Substitutions in an antibody Fv directed at a multi-ubiquitin domain-containing protein

A lysine, the last of three in a row, marks the site considered here on a multi-ubiquitin domain-containing protein from Actinomycetes. It lies in a strongly basic loop, near strands bearing glutamates and small hydrophobic side chains. All structures and changes in binding described below are computed, and none is measured.

Target: MSNTISADQADSRAASAGKPQRSYEIAVNGELSEVQNERMTFDQVVAIAYPVPPGPDTVYTVTFRGAKGRHHEGELAAGESVIVKKKGTAFDVTPTGKS

Starting Fv: VH: EVKLVESGEGLVKPGGSLKLSCAASGFALSSSSMSWVRQTPEKRLDWVAYISFSGRSTYYADTVKGRFTISRDNARNTLYLQMSSLKSEDTAMYYCTRYVFGPNGWVMDVWGTGTTVTVSS VL: DIVMTQSQKFMSTSVGDRVSVTCKASQNVGNDLAWYQQKSGQSPKVVIYSASYRASGVPDRFTGSGSGTDFTLTISNVQSEDLAEYFCHQDDDDIETFGGGTKLEIK

Here is the predicted structure of the unmutated complex.
Amino acid sequence: MSNTISADQADSRAASAGKPQRSYEIAVNGELSEVQNERMTFDQVVAIAYPVPPGPDTVYTVTFRGAKGRHHEGELAAGESVIVKKKGTAFDVTPTGKS
Amino acid sequence: EVKLVESGEGLVKPGGSLKLSCAASGFALSSSSMSWVRQTPEKRLDWVAYISFSGRSTYYADTVKGRFTISRDNARNTLYLQMSSLKSEDTAMYYCTRYVFGPNGWVMDVWGTGTTVTVSS
Amino acid sequence: DIVMTQSQKFMSTSVGDRVSVTCKASQNVGNDLAWYQQKSGQSPKVVIYSASYRASGVPDRFTGSGSGTDFTLTISNVQSEDLAEYFCHQDDDDIETFGGGTKLEIK
């Protein structure tokens, strides 16, 4: 969980190798989560939503809102990723059947 | 009732230091990310600093980076802003703000009553 | 930093009128735009967030519209209690910024 030892955190504007970890406040299926990766992949988002999958061949639809970059909202496809903000990025993950 | 009350007002000389406090009541501070926002004498609102609900991440406006430190003491339900190397342009009313996650996004839903910092020779 | 421009500093209107306050972002901020109302002697209060959603307790005569770079707060059937300064705000970037404010005066 996000219970952390709160030392001075690195400034997000300083994109330097070896900086202390930074965290990001996101929502997944309406639940707040704190993640340590600015770039969130399809698989990472799905794992937050369904840490115990409904079945081995489940297909998911993932949509997002409030992301950084050119596309602030849309669908996140398998193999893709989204850059999240310090706070404000939200994902909806829905099992949609088999491919 | 959810409330935020700032304190630590002061008149300081350039180069001086001051620490502001923000006392939260009606909610657990640990459940919310927080910011400091200031309002200049010209009534401009400047976002100053942000801290995540865990305290793991902080962000600062360029104008205060390296001089101000936001921190939280969840046991005391209190947010802080340590200010150093103060300049005249730091003169403002300082508000603490709470972000809430709602069905349609995050929003600064509660602002404190404000505390005045004056930096003058 | 993303610059938020409110080109009108002052607007004057009458009770019952419809008024629109505009805000332009220097780059695309998606829907990460809020509107704050500040009455004299008071702290700011959110009225619209995520461009178009009313905050709790805000009358439905307040509507927000726009996305990307051009945003509008519209107040229909203006009431005397709507006398306030209105600020737009973006949090699309890690650095949050406010517009310069538009002071609404009611005759």

Numbering is sequential along each chain, and residues without a heavy-chain or light-chain label belong to the target. Initially, acidic light-chain residues face Lys68, Lys85, Lys86 and Lys87. Heavy-chain CDR-H1 and CDR-H2 hydrogen-bond to Glu25, CDR-H2 also reaches Glu34, and CDR-H3 covers Ala27 and Leu32. Each step is compared with the reference, the best design up to that point.

Step 1. Light-chain Y53G/D92I leaves the predicted hold on the target about as it was, and the reference stands. Light-chain position 53, in CDR-L2, makes no lasting contact with either side chain. In CDR-L3, light-chain Ile92 gives up the aspartate's hydrogen bond to His72 but lies against that ring and Gly66, while light-chain Asp91 gains a salt bridge to Lys85. These changes may roughly cancel.

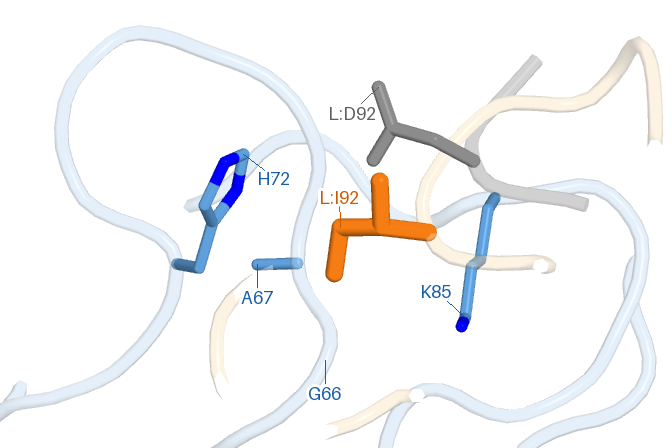
Light-chain D92I near Gly66, His72 and Lys85, with the old side chain gray, the new one orange and target residues blue. Throughout, dashed lines are the polar contacts of just the one model drawn; the text counts only contacts that most of the models share.

Step 2. With heavy-chain S33A/S54N/S57D and light-chain D92Y, the binder is expected to bind much less tightly. Heavy-chain Ala33 lacks the hydroxyl that bonded to Glu25. Heavy-chain Asn54 and Asp57 preserve the serines' bonds to Glu34 and the Ser23 backbone, but the aspartate brings negative charge close to Glu34. Light-chain Tyr92 rests on Lys68 and His72 and bonds to the Gly69 backbone. The lost bond and the repulsion are plausible costs, though neither is isolated.

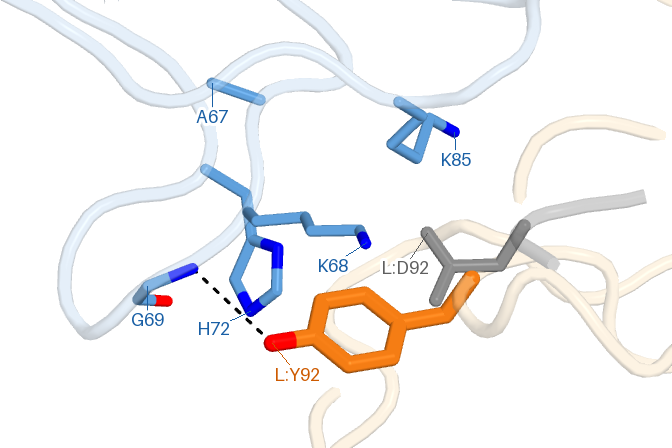
Light-chain D92Y among target Lys68, Gly69, His72 and Lys85.

Step 3. The variant with heavy-chain S33V and light-chain V29S/G30P/N31Q is predicted to form a weaker complex than the reference. Heavy-chain Val33 touches Glu25 but cannot hydrogen-bond to it, and as the pose shifts, heavy-chain Tyr50 and Phe53 lose their bonds to that glutamate too. In CDR-L1, previously at the margin of the interface, light-chain Gln31 meets His72, while light-chain Ser29 and Pro30 make no stable contact. Depriving Glu25 of polar partners probably contributes.

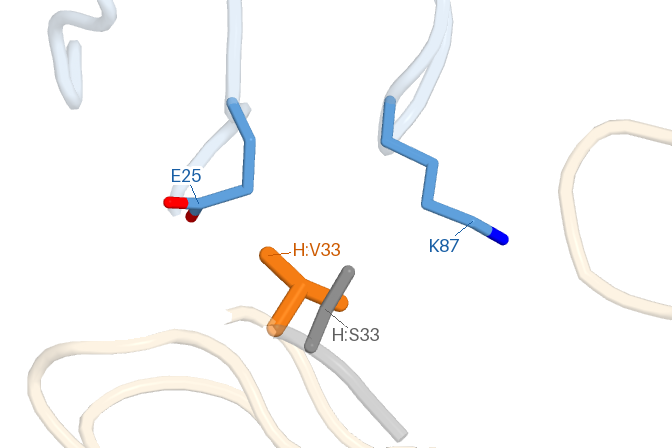
Heavy-chain S33V beside target Glu25 and Lys87.

Step 4. With heavy-chain F101Y and light-chain G30Y, the modelled binder holds the target more firmly and becomes the reference. Heavy-chain Tyr101 covers target Ala27, Gly30 and Leu32 as the phenylalanine did. Light-chain Tyr30 sets a ring against His72, which the glycine only grazed. Heavy-chain Trp106 gains a hydrogen bond to Glu25, although the heavy-chain Phe53 backbone loses one. The added surface against His72 is an attractive explanation, but the substitutions are not separated.

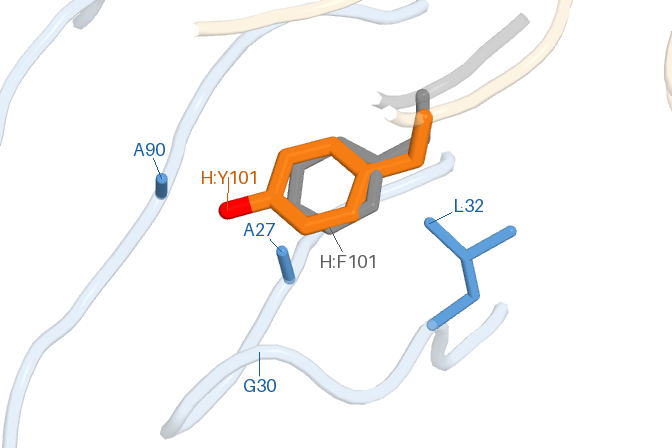
Heavy-chain F101Y over target Ala27, Gly30, Leu32 and Ala90.

Step 5. Heavy-chain S52T/G102A leaves the computed hold essentially unchanged and is not retained. Threonine at heavy-chain position 52, in CDR-H2, keeps the hydroxyl that now bonds to Glu34 and adds some packing against that residue. Heavy-chain Ala102, like the glycine before it, has no steady partner. Both added methyl groups appear to be tolerated.

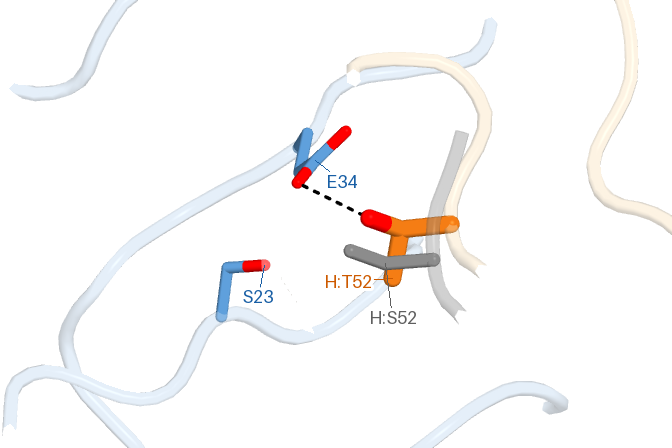
Heavy-chain S52T with target Ser23 and Glu34.

Step 6. With heavy-chain S54F/S57T and light-chain Y30F/D94G, the binder is expected to bind far less tightly. No reliable pose emerges, so only the former contacts can guide interpretation. Heavy-chain Ser54 bonded to Glu34, and light-chain Asp94 formed a salt bridge with Lys68; phenylalanine and glycine cannot reproduce these side-chain interactions. The other substitutions are milder, retaining a hydroxyl where the heavy chain met Ser23 and a ring where the light chain met His72.

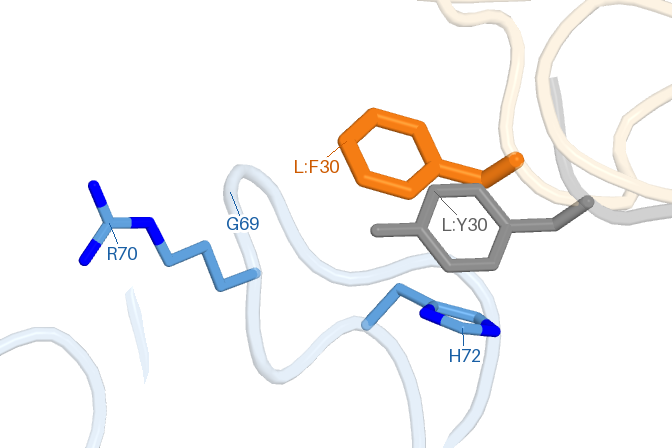
Light-chain Y30F with target Gly69, Arg70 and His72.

Step 7. The variant with heavy-chain Y50F/Y59R and light-chain D91T/D94S forms a looser predicted complex than the reference. Light-chain Thr91 and Ser94 forfeit the salt bridges to Lys87 and Lys68. Heavy-chain Arg59 puts positive charge near Lys86, where tyrosine had packed, and heavy-chain Phe50 keeps contact with Lys87 but not Lys86. The pose shifts, and CDR-H2 loses bonds to Glu34 and Ser23. Removing acids while adding a base probably suits this lysine-rich loop poorly.

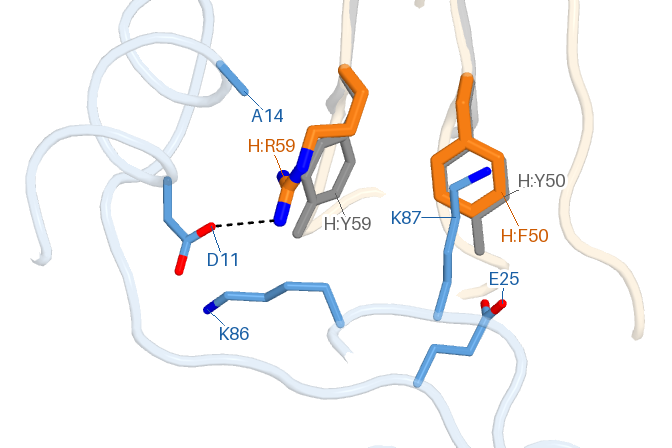
Heavy-chain Y59R/Y50F near target Glu25, Lys86 and Lys87, with the old binder superposed on the new pose.

Step 8. With heavy-chain Y50F/S54G/Y101S and light-chain D94N, the binder holds the target much less firmly in the model. Heavy-chain Gly54 loses the bonds to Glu34, and heavy-chain Ser101 is too small to cover the patch around Ala27 and Leu32. Light-chain Asn94 keeps the hydrogen bonds with the Lys86 backbone but, being neutral, loses the Lys68 salt bridge. Heavy-chain Phe50 packs as before, so the cost more likely lies among the other three.

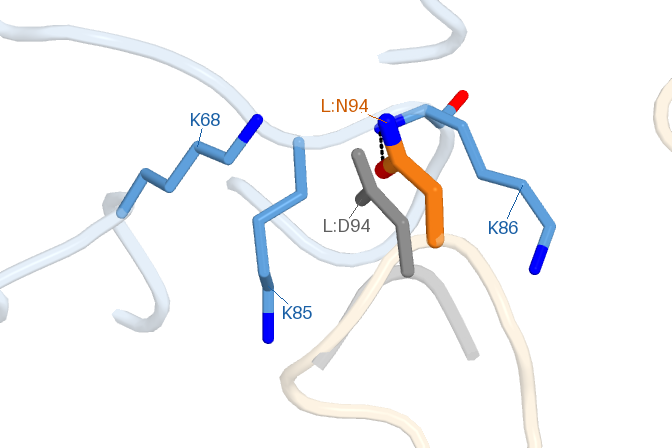
Light-chain D94N with target Lys68, Lys85 and Lys86.

Step 9. Heavy-chain F53P/S54W/Y99R with light-chain D32G leaves the predicted hold far looser, and the variant cannot be placed with confidence. In the reference, heavy-chain Phe53 and Ser54 engage Glu25 and Glu34, heavy-chain Tyr99 lies against Lys87, and light-chain Asp32 binds His72 and Lys85. Proline and tryptophan may distort or crowd CDR-H2, arginine could repel Lys87, and glycine offers Lys85 no charge.

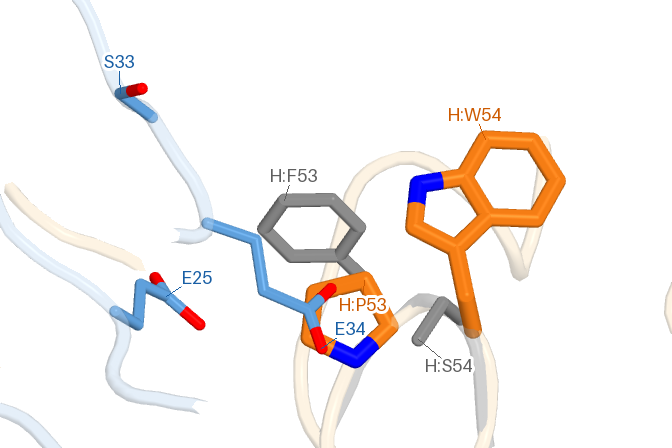
Heavy-chain F53P/S54W near target Glu25, Ser33 and Glu34, with the variant superposed on the earlier pose.

Step 10. With heavy-chain Y59E and light-chain D94G, the binder is expected to bind less tightly. Heavy-chain Glu59 gains a salt bridge to Lys86 but surrenders the tyrosine's packing there and its contacts with Arg22. Light-chain Gly94 loses the aspartate's interactions with Lys68 and Lys86. A well-matched new charge apparently does not make up for these losses.

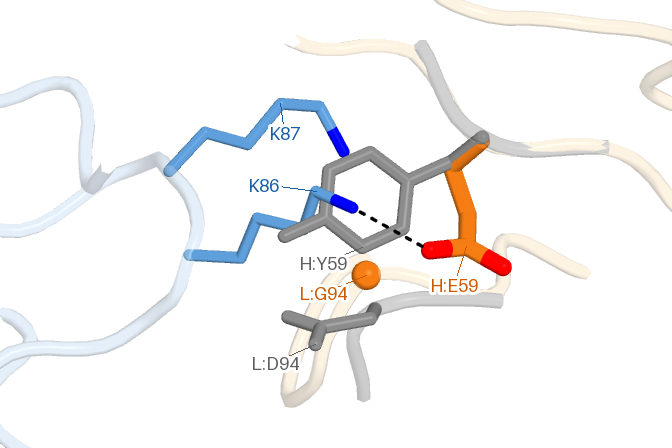
Heavy-chain Y59E and light-chain D94G by target Lys86 and Lys87, with the old binder superposed on the new pose.

Step 11. The light-chain Y30G/N31D variant forms a complex computed to be weaker than that of the reference. Returning light-chain position 30 to glycine removes the ring from His72. Light-chain Asp31 replaces an asparagine that scarcely reached the target and brings negative charge close to Glu73. Either could be responsible, and the repulsion is a reminder that this side of the site is not uniformly basic.

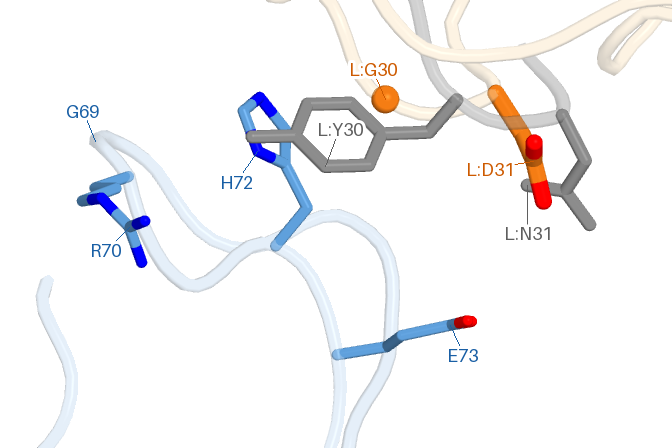
Light-chain Y30G/N31D near target Gly69, Arg70, His72 and Glu73.

Step 12. With heavy-chain Y101I/W106F and light-chain N31T/D94G, the modelled binder holds the target far less firmly. Heavy-chain Trp106 bonded to Glu25 and spanned both the Glu25–Ala27 and Lys87–Thr89 segments, whereas phenylalanine reaches only Leu32 and Gly88. Heavy-chain Ile101 keeps Ala27 and Leu32 but loses target Gly30. Light-chain Thr31 remains peripheral, and light-chain Gly94 again lets go of Lys68 and Lys86. Simultaneous losses in CDR-H3 and CDR-L3 may explain the size of the decline.

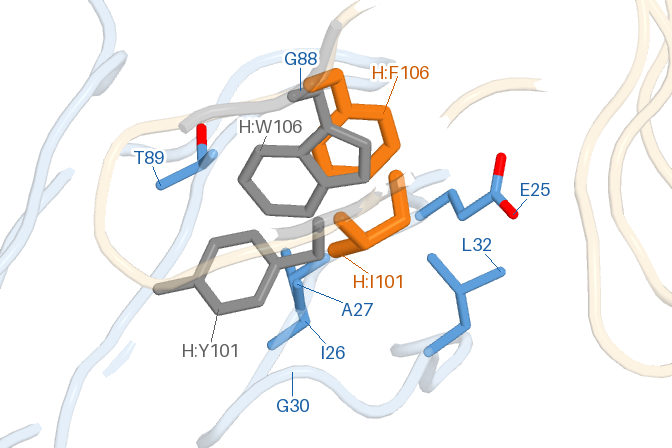
Heavy-chain W106F/Y101I over target Glu25, Ala27, Leu32 and Gly88, with the old binder superposed on the new pose.

Step 13. Heavy-chain S57A/Y59R with light-chain D92S/D93E leaves the predicted hold looser. Heavy-chain Ala57 cannot bond to the Ser23 backbone. Heavy-chain Arg59 takes up such a bond, but carries its charge close to Arg22. Light-chain Ser92 loses the salt bridge that the aspartate now makes with Lys85, light-chain Glu93 stays marginal, and light-chain Asp94 parts from Lys68. As in step 7, a poorer match to the basic residues is a likely cause.

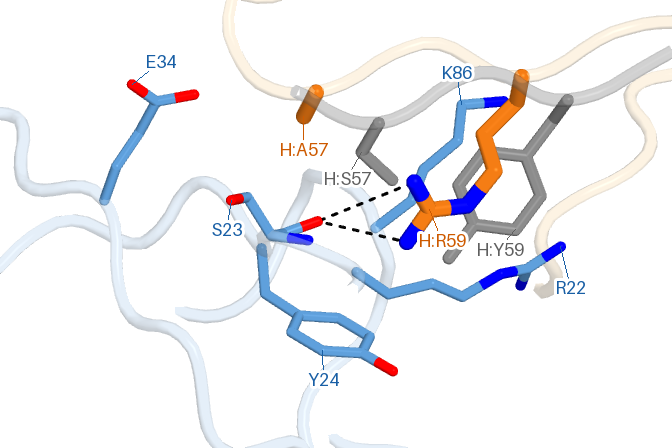
Heavy-chain Y59R/S57A with target Arg22, Ser23, Glu34 and Lys86.

Step 14. With heavy-chain S52K/S54K, the binder is expected to bind much less tightly, and no dependable pose is found. Both serines hydrogen-bonded to Glu34, so lysines might seem complementary in charge. Their length may instead be unmanageable where CDR-H2 approaches the strand closely, although without a pose this remains conjecture.

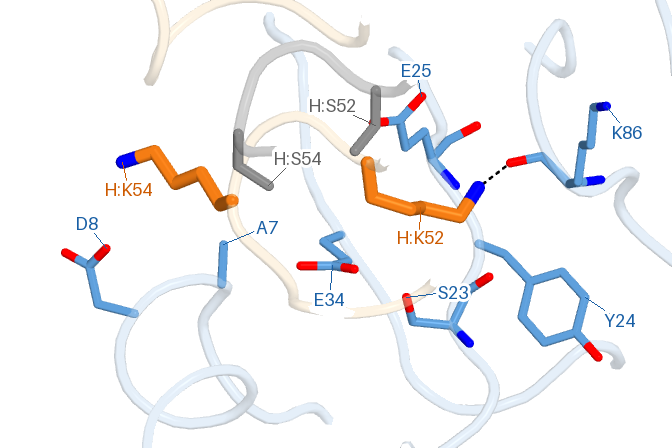
Heavy-chain S52K/S54K near target Ser23, Glu25 and Glu34.

Step 15. The heavy-chain S57N/W106R variant is predicted to form a tighter complex and becomes the reference. Heavy-chain Asn57 bonds to Ser23 itself, where serine bonded to the backbone. Heavy-chain Arg106 abandons most of the tryptophan's contacts, resting on Gly88 with its charge near Lys87. These local changes do not readily explain the gain. It may come from the accompanying shift in pose, in which heavy-chain Phe53 regains its backbone bond to Glu25 and spreads over target Leu32 and Ser33.

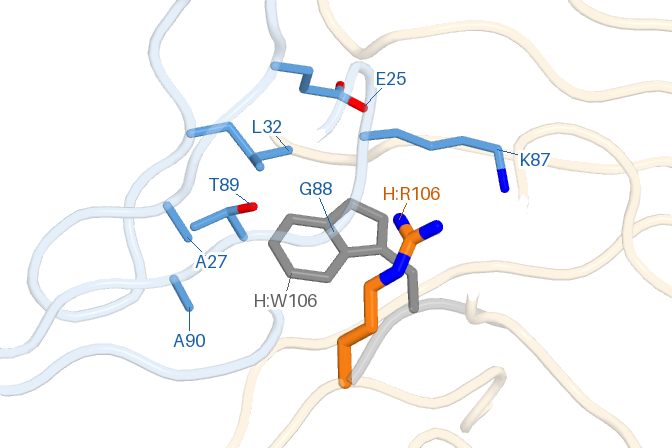
Heavy-chain W106R among target Glu25, Leu32, Lys87 and Gly88.

Step 16. With heavy-chain S52T/N104F and light-chain D92Y/D94E, the binder is computed to hold the target more firmly, and all four substitutions are carried forward. Light-chain Tyr92 exchanges a salt bridge to Lys85 for packing on Lys85 and His72 and a bond to the Gly69 backbone. Light-chain Tyr30 settles against Gly69 and Arg70. Light-chain Glu94 preserves the aspartate's salt bridge, by now with Lys86. Heavy-chain Thr52 packs against Glu25, while heavy-chain Phe104, like the asparagine, only brushes Arg65. The paired tyrosines may drive the gain, but D92Y also appeared in step 2, so its value may depend on its surroundings.

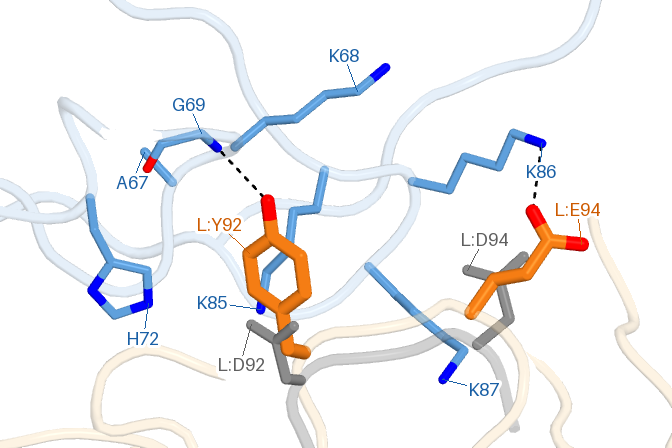
Light-chain D92Y/D94E with target Gly69, His72, Lys85, Lys86 and Lys87.

Step 17. Heavy-chain N57S with light-chain Y30E leaves the predicted hold looser, and the reference is kept. In this pose, heavy-chain Ser57 fails to replace the asparagine's bond to Ser23. Light-chain Glu30 still touches His72 but loses the tyrosine's packing on Gly69 and Arg70 and its bond to the Arg70 backbone. An acid seems a poor substitute for the ring, even beside an arginine, though the two losses cannot be separated.

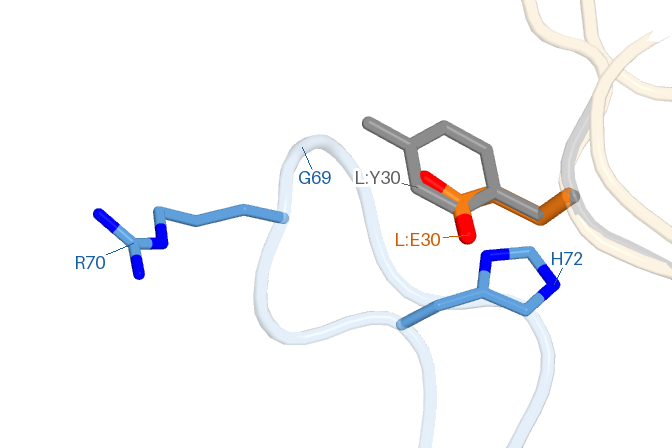
Light-chain Y30E by target Gly69, Arg70 and His72, with the old binder superposed on the new pose.

The best design overall is that of step 16, which combines heavy-chain S52T/S57N/F101Y/N104F/W106R with light-chain G30Y/D92Y/D94E. Its interface is modelled with confidence, and it is predicted to bind far more tightly than the starting Fv.

Final Fv: VH: EVKLVESGEGLVKPGGSLKLSCAASGFALSSSSMSWVRQTPEKRLDWVAYITFSGRNTYYADTVKGRFTISRDNARNTLYLQMSSLKSEDTAMYYCTRYVYGPFGRVMDVWGTGTTVTVSS VL: DIVMTQSQKFMSTSVGDRVSVTCKASQNVYNDLAWYQQKSGQSPKVVIYSASYRASGVPDRFTGSGSGTDFTLTISNVQSEDLAEYFCHQDYDEIETFGGGTKLEIK

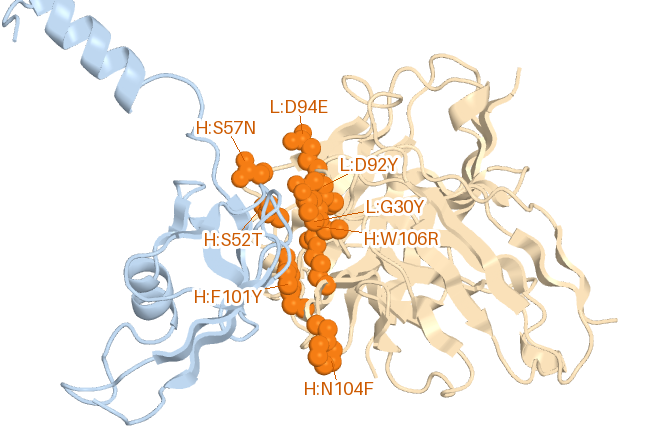
The whole final complex, with the target pale blue, the binder pale orange and side chains that differ from the start as orange spheres.

Because substitutions were always combined, the preferences of single positions remain inferences. The predictions favor acids facing Lys85, Lys86 and Lys87, supplied by light-chain Asp32, Asp91, Glu94 and Glu96, with heavy-chain Tyr59 lying against the lysines. Around Gly69, Arg70 and His72 they favor tyrosines at light-chain positions 30 and 92, which offer both packing and hydrogen bonds to the backbone.

On the strands, the predictions favor hydroxyls for the glutamates: heavy-chain Ser33 and Tyr50 for Glu25, and heavy-chain Ser54 for Glu34. They also favor serine or threonine at heavy-chain position 52, asparagine at heavy-chain position 57 for Ser23, and rings at heavy-chain positions 53 and 101 over Leu32 and its neighbors.

The models argue against bulky residues at heavy-chain positions 52 and 54, loss of the acid at light-chain position 94, arginine at heavy-chain position 59, and new acids beside Glu34 or Glu73. Like charges are not always prohibitive, however, since heavy-chain Arg106 sits next to Lys87 in the most favored design.